Engineer: The target is a SnoaL-like domain-containing protein from Planobispora: MQEHPNVAMLRDGFTAFAKGDLDHIRDVLFADGIVWHFPGRNPLSGDYQGKDQVIRLFHRLFEETDGTFSAEPYEIMASDDYATALVRLRGERNGRSLDATGVNVFRQVGGKTVEVWVYSGDQYTVDEFWA

The starting minibinder is: SIEEKKEIGAEIARELVKILKSYVESGDKTPKELRRAAYQLRSVAYDLGEFVGDEEVYNEIKNAVKEILELIKKKSQ

Modelled complex:
Amino acid sequence: MQEHPNVAMLRDGFTAFAKGDLDHIRDVLFADGIVWHFPGRNPLSGDYQGKDQVIRLFHRLFEETDGTFSAEPYEIMASDDYATALVRLRGERNGRSLDATGVNVFRQVGGKTVEVWVYSGDQYTVDEFWA
Amino acid sequence: SIEEKKEIGAEIARELVKILKSYVESGDKTPKELRRAAYQLRSVAYDLGEFVGDEEVYNEIKNAVKEILELIKKKSQ
Repeated sequence: MQEHPNVAMLRDGFTAFAKGDLDHIRDVLFADGIVWHFPGRNPLSGDYQGKDQVIRLFHRLFEETDGTFSAEPYEIMASDDYATALVRLRGERNGRSLDATGVNVFRQVGGKTVEVWVYSGDQYTVDEFWA
Repeated sequence: SIEEKKEIGAEIARELVKILKSYVESGDKTPKELRRAAYQLRSVAYDLGEFVGDEEVYNEIKNAVKEILELIKKKSQ
């Protein structure tokens, strides 16, 4: 089976995220009008509009965890319009540890990410981690 | 608007089902890997179907997921 271009794009983005290369994500992978939906009821929860807001969210994920936050995909699947990653989330913050799984859904248009929805299997645990 | 969010939710739920079916049909995953993905995506797809609140959409999603789970079961035999 040949790898779908959107799978390759998500893999590139997660690799860049793991290296902290947020400029690559911002400049190459994201559409100007991207919307990122961060779920739950914690200080990070909300909708982030535009590349700058989303990249600031990403910076905050690293800052709040002293650089320990990671989002590692263990499956990436795609159609022409959407791609989905099954992700393992880890991090250390304020004496708390995160080790959770989630589903990230990416809407893809013309080789760019235009919208992302983040879903958690255990939103309560994630909310407590970021609280 | 809430109506726009429901339309998007329905679209995502249908795409998750489509993506999951393709993943199962690829033939290069173990039954354990298929079940893990199916249960995670099912959870999200069902939550979206309930949020949408349209019985026809919800039943569409449920039936498609049941069909996919049966396919996984057959691959396990």

Where do they meet?

Analyst: Mostly on the target's strands. Binder helix 1 lies against target M77, Y82, T84, V105 and W117 and reaches loop residue S79. Helix 2 covers target Y74, L86, V103 and Y119, and both helices meet target E75. All structures and binding effects here, however plausible, are computed rather than measured.

Engineer: Each mutant is compared with the parent, the best design so far. Is L16Y with K29L neutral for binding?

Analyst: No, it's predicted to be detrimental. In helix 1, L16 rests on target T84, while tyrosine also reaches M77, L86 and V103. Binder loop residue 29 trades its salt bridge to target E75 for nonpolar contact. The pose shifts, and binder E15 and Y23 lose their hydrogen bonds to target S79 and E75. The added packing apparently doesn't compensate, so the parent stays.

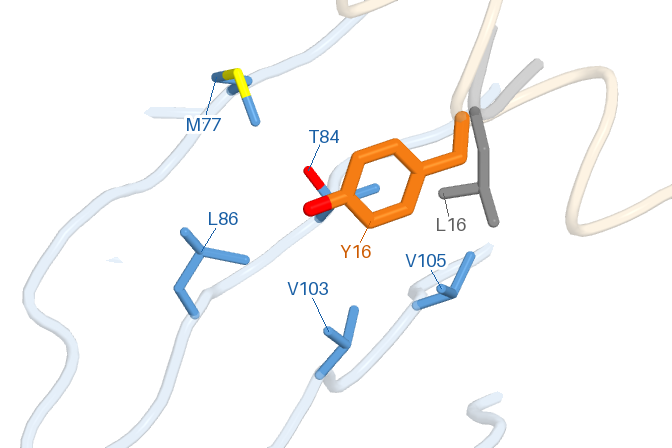
L16Y near target M77, T84, L86 and V103, with the old side chain gray, the new one orange and target residues blue. Only one of the repeated predictions is pictured each time, with dashes for its possible hydrogen bonds; the text follows the consensus of the predictions, so the two can differ.

Engineer: Verdict on E15W with Q40A?

Analyst: Strongly detrimental in the prediction, with no reliable placement on the target. In the parent, E15 hydrogen-bonds to target S79 and leans on Y82, while Q40 in helix 2 hydrogen-bonds to target Y74. Neither replacement is likely to keep its bond, and tryptophan adds considerable bulk. Either swap could be responsible.

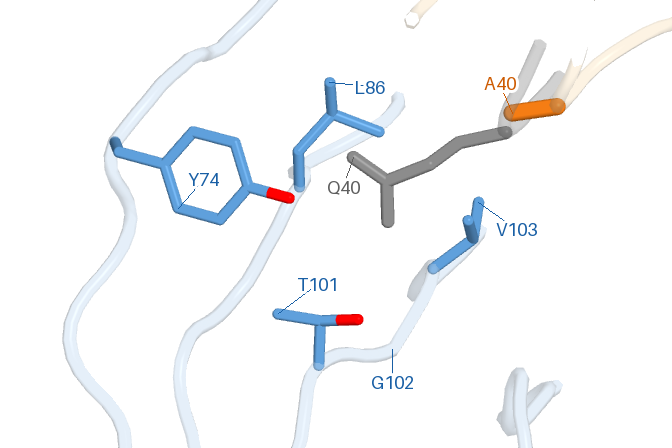
Q40A laid onto the parent's pose, near target Y74, L86 and V103.

Engineer: What do E15G and I19A do to complex formation?

Analyst: It's predicted to be heavily disfavoured, and no convincing pose emerges. I19 in helix 1 fits against target M77, A78 and Y82, and alanine probably leaves that patch underfilled. Glycine removes the side chain at binder position 15 and may also loosen the helix.

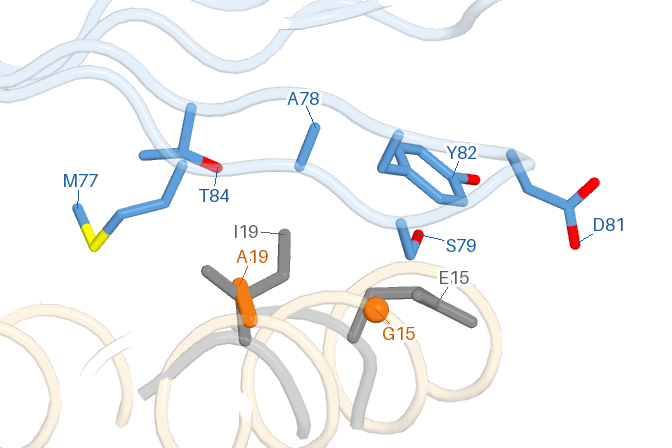
I19A and E15G laid onto the parent's pose, near target M77, A78, S79 and Y82.

Engineer: Are E7K, I19L and L71R likely to make the binder stickier?

Analyst: Yes, it's predicted to be stickier, and this mutant becomes the parent. L19 keeps isoleucine's contacts and adds target S79, A83 and T84. Binder L16 now reaches target V105, although E15 loses its bond to S79. Leucine branches farther from the backbone, which may suit this patch. Binder positions 7 and 71 have no lasting target contact, so I19L is the likeliest contributor, but it isn't isolated.

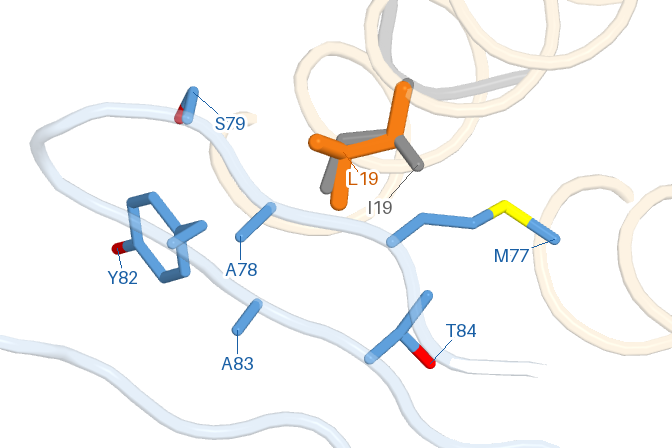
I19L among target M77, A78, S79, Y82, A83 and T84.

Engineer: Which way do I12V and K18P shift affinity?

Analyst: Sharply downward in the prediction, leaving no dependable pose. Binder I12 sits against target V105 and W117, and valine offers that hydrophobic surface one carbon less. K18 has no stable hold on the target, but proline there lacks the backbone NH that helix 1 needs. A distorted helix could explain the result by itself.

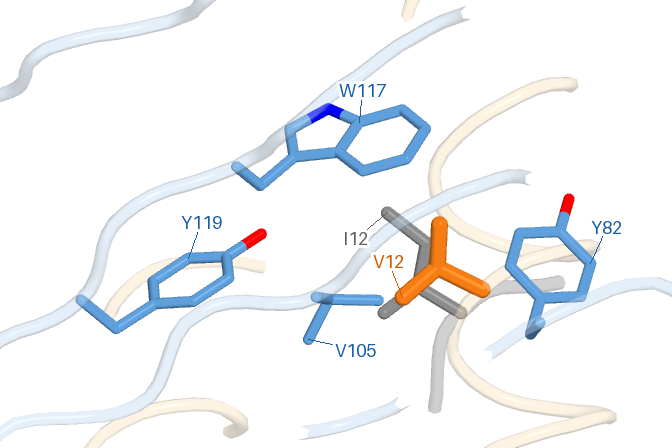
I12V near target Y82, V105, W117 and Y119.

Engineer: Is the combination of L16H, R36L and A37I neutral?

Analyst: No, it's predicted to be very detrimental, and the binder's position becomes uncertain. Histidine brings a polar ring to where L16 meets target T84 and V105. In helix 2, R36 lies against target Y74, and A37 only grazes M77 and L86. Leucine shortens the reach at 36 and isoleucine might crowd 37, but the effects can't be separated.

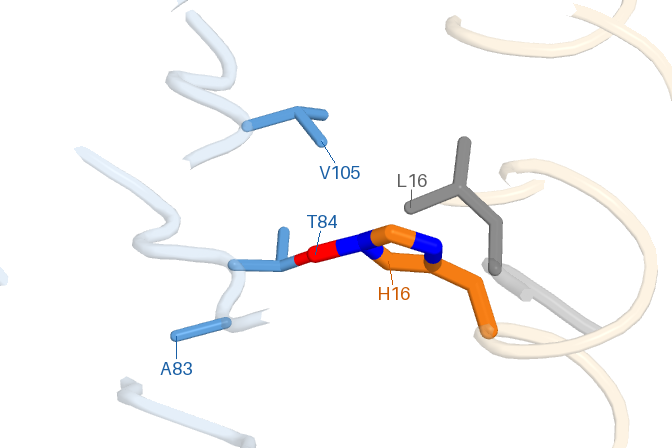
L16H near target A83, T84 and V105.

Engineer: Verdict on Q40F with L41R?

Analyst: A severe predicted loss, without a credible complex. In this parent, Q40 hydrogen-bonds to target Y74 and the G102 backbone while resting on L86 and V103. Phenylalanine can make neither bond. Binder L41 nestles against target M77, L86 and V103, where arginine would probably bury an unpaired charge.

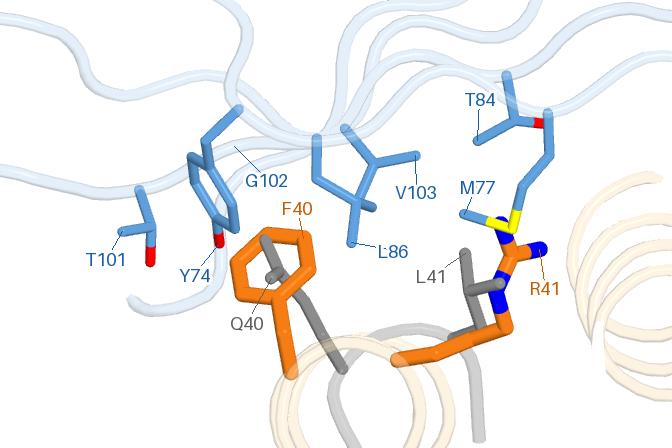
Q40F and L41R near target Y74, M77, L86, G102 and V103.

Engineer: How does complex formation respond to I8T with G49A?

Analyst: It's predicted to be favoured, and both swaps carry forward. Threonine in helix 1 touches target W117 just as isoleucine does, and binder position 49 has no persistent contact either way. The contacts don't explain the gain. Alanine may steady helix 2 better than glycine, but that's an inference.

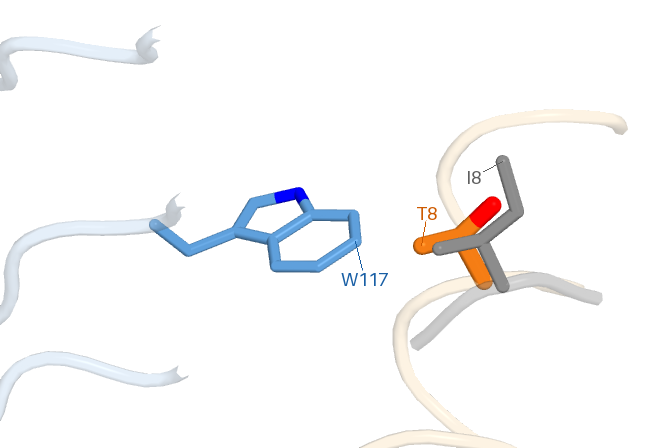
I8T beside target W117.

Engineer: Would E11Q with L19R make it stickier?

Analyst: No, it's predicted to be far less sticky, with no trustworthy pose. Binder E11 hydrogen-bonds to target Y82, which glutamine could in principle still do. L19R looks more disruptive, since it puts a long, charged side chain where leucine fits against target M77, A78, A83 and T84.

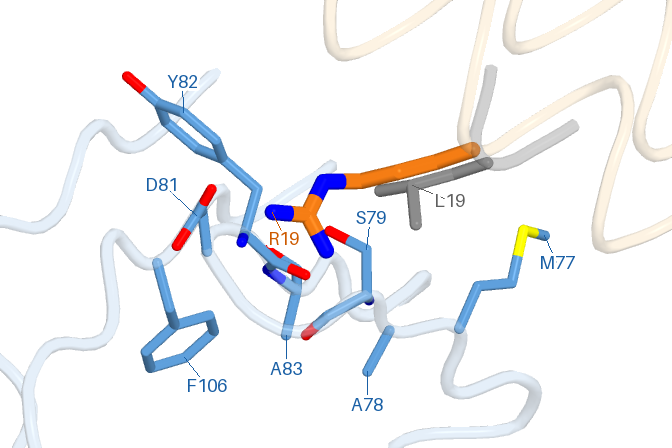
L19R laid onto the parent's pose, near target M77, A78, Y82 and A83.

Engineer: In which direction do S43G and L69E move affinity?

Analyst: Neither; predicted affinity is about the same, so the parent is kept. Position 43 in helix 2 and position 69 in helix 3 make no regular contact with the target, before or after. Binder Q40 loses its bond to the target G102 backbone and its contact with V103, at little apparent cost.

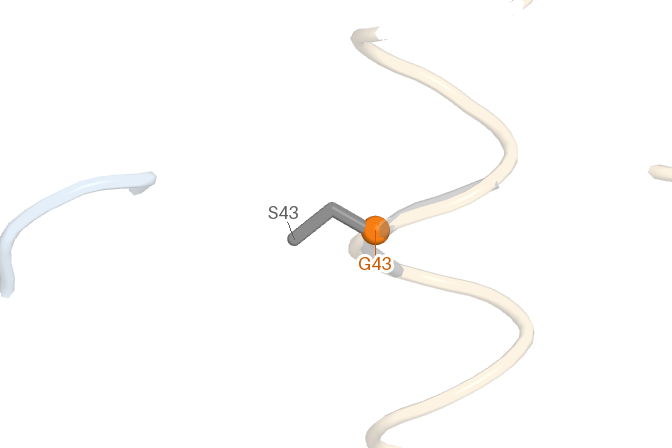
S43G, with no target residue close enough to be drawn.

Engineer: Are K5R, Q40A and E50A neutral together?

Analyst: No, they're predicted to be detrimental and aren't kept. Binder positions 5 and 50 have no sustained target contact. A40 still touches target L86, but gives up V103 and the bonds to Y74 and G102. Binder L19 also slips off target T84. Losing glutamine's polar anchoring is the most plausible cause.

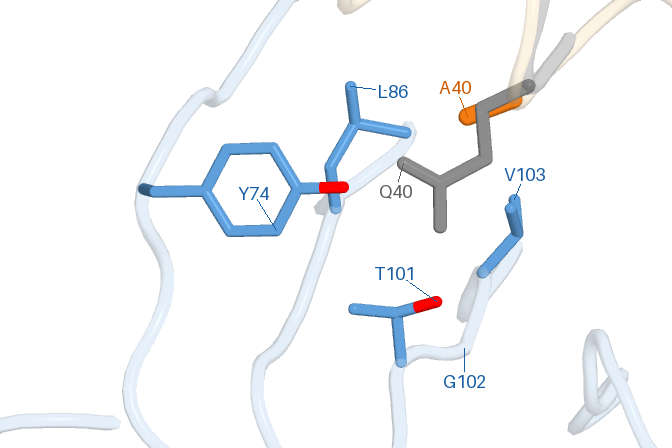
Q40A near target Y74, L86, G102 and V103.

Engineer: Verdict on L41M with L48I?

Analyst: Detrimental, according to the prediction. M41 keeps target M77 and L86 but misses V103, and binder Q40 loses L86. Farther along helix 2, I48 meets target Y119 as leucine does, and binder I12 gains contact there. Both swaps remain hydrophobic, so shape may matter, with branched leucine filling the space at 41 better than methionine.

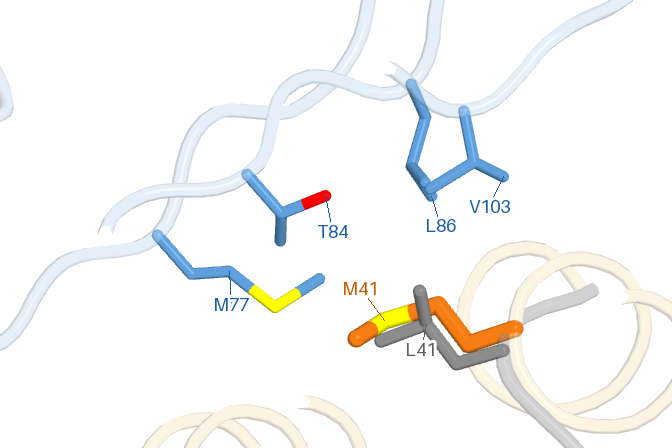
L41M near target M77, T84, L86 and V103.

Engineer: What's the effect of A37V and Q40K on complex formation?

Analyst: It's predicted to be disfavoured. V37 contacts target E75 and L86, and binder R36 gains a salt bridge to E75. K40 keeps the packing but exchanges the bonds to target Y74 and G102 for one to T101. Meanwhile, binder L16 loses target V105, and L19 loses A83 and T84. The gains on helix 2 seem to cost helix 1 its fit.

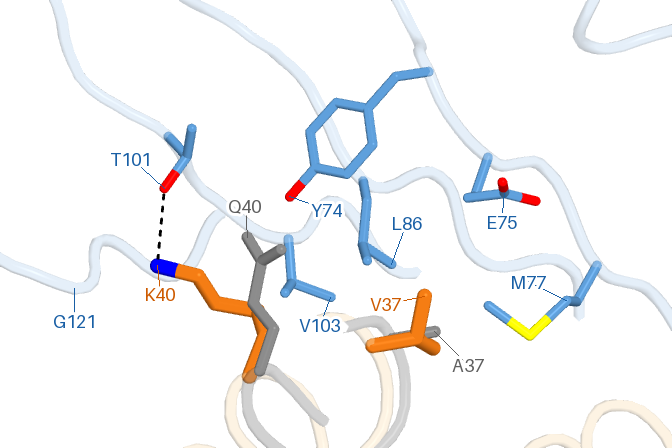
Q40K and A37V near target Y74, E75, L86, T101 and V103.

Engineer: Is E15A with E33R likely to be stickier?

Analyst: Yes, the prediction is stickier, making this the new parent. In the starting design, binder E33 sits near the like charge of target E75, and in the parent it has no firm contact. R33, in helix 2, packs against E75 and forms a salt bridge, taking over from binder K29. A15 retains the contact with target Y82. Better charge pairing is a reasonable explanation, though alanine's helix preference may also help.

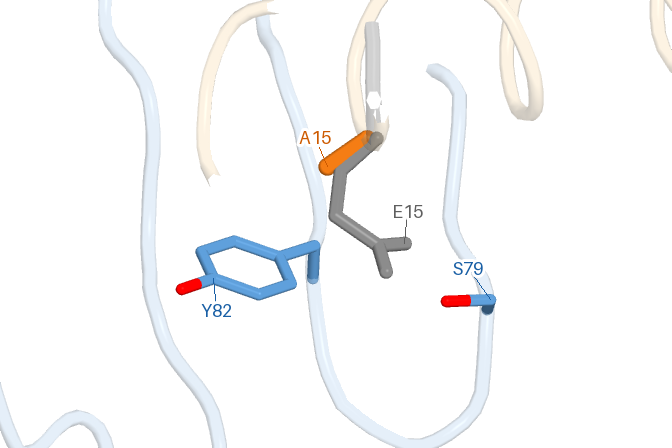
E15A beside target S79 and Y82.

Engineer: Where do T8V and A37K take affinity?

Analyst: Steeply downward, as modelled, and no pose is well supported. Valine is about the size of the threonine touching target W117, so that swap looks mild. Binder A37 just brushes target E75, M77 and L86. Lysine might pair with E75, but more likely crowds the hydrophobic residues beside it.

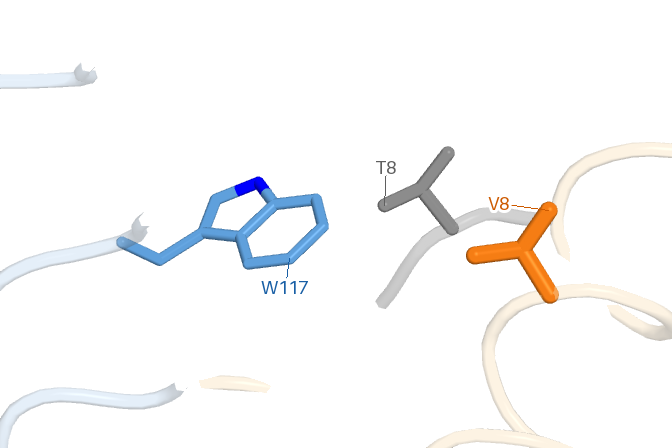
T8V laid onto the parent's pose, beside target W117.

Engineer: Is T8W with E11M neutral?

Analyst: No, it's predicted to be highly detrimental. W8 keeps target W117 and reaches H37. M11 touches target Y82 and W117, but loses glutamate's hydrogen bond to Y82. The pose moves, suggesting that the extra bulk or the missing bond unsettles helix 1 despite the new contacts.

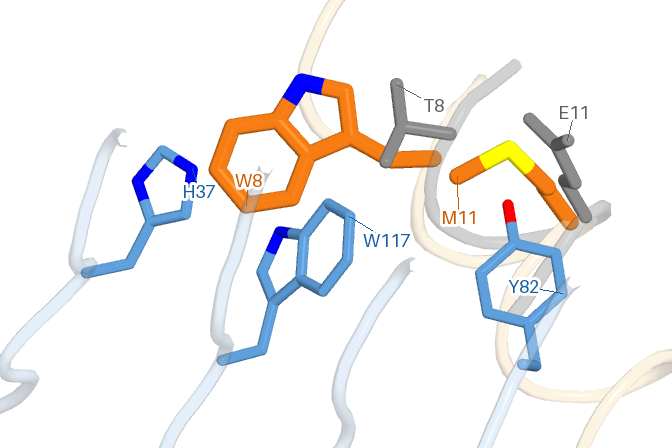
E11M and T8W near target H37, Y82 and W117.

Engineer: Verdict on L19F, R36H and Q40M?

Analyst: A large predicted loss. F19 touches the same target residues as leucine. H36 adds a hydrogen bond to target Y74, while M40 lies against T101, G102 and V103 without glutamine's bonds. Binder L16 loses target V105, and L48 loses Y119. The larger ring may hold the binder slightly away, but no swap can be singled out.

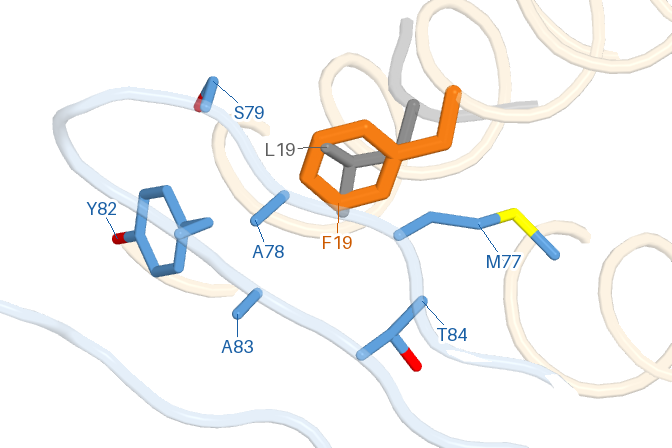
L19F among target M77, A78, S79, Y82, A83 and T84.

Engineer: How does complex formation fare with L19A and Q40F?

Analyst: It's predicted to be strongly disfavoured, with no settled pose. Alanine gives up most of leucine's bulk against the target stretch from M77 to T84, and phenylalanine can't replace glutamine's bonds to target Y74 and G102. Both helices probably lose an anchor.

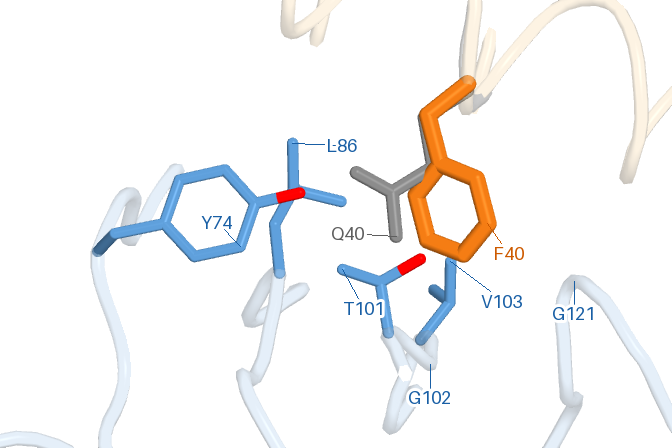
Q40F near target Y74, L86, G102 and V103.

Engineer: Which design comes out best?

Analyst: The one carrying E7K, I8T, E15A, I19L, E33R, G49A and L71R. It's predicted to bind far better than the start, with a confidently modelled interface: SIEEKKKTGAEIARALVKLLKSYVESGDKTPKRLRRAAYQLRSVAYDLAEFVGDEEVYNEIKNAVKEILERIKKKSQ

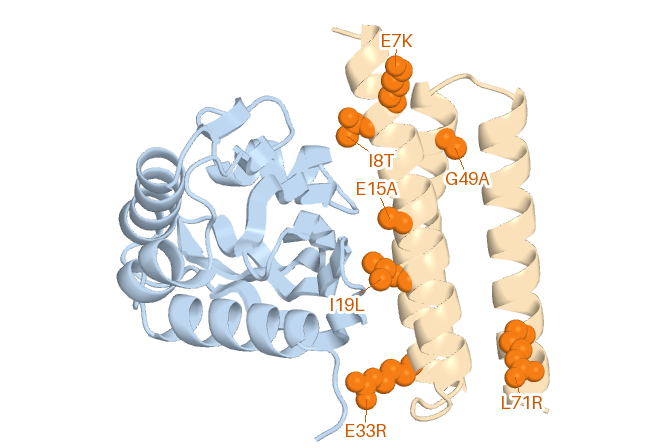
The final complex, with the target pale blue, the binder pale orange and side chains that differ from the start as orange spheres.

Engineer: So what does this target want?

Analyst: The predictions favour a hydrophobic centre of medium-sized side chains, though every mutant combines swaps, so individual preferences are inferred. Binder L19 covers target M77 through T84, L16 meets T84 and V105, and I12 meets V105 and W117. On helix 2, L41 fits against target M77, L86 and V103, with V44 and L48 on Y119.

Around that centre, they favour polar partners: binder E11 for target Y82, Y23 and a positive R33 for E75, and Q40 for Y74 and the G102 backbone. Every mutant that replaces Q40 does worse. Modest side chains suit the remaining binder contacts, with threonine at 8 and alanine at 15 and 37.

They disfavour charge at binder positions 19 and 41, shrinking 19, large rings at 8, 16 and 19, and proline within helix 1. Extra contacts are a poor guide when they come with a shifted pose or lost hydrogen bonds.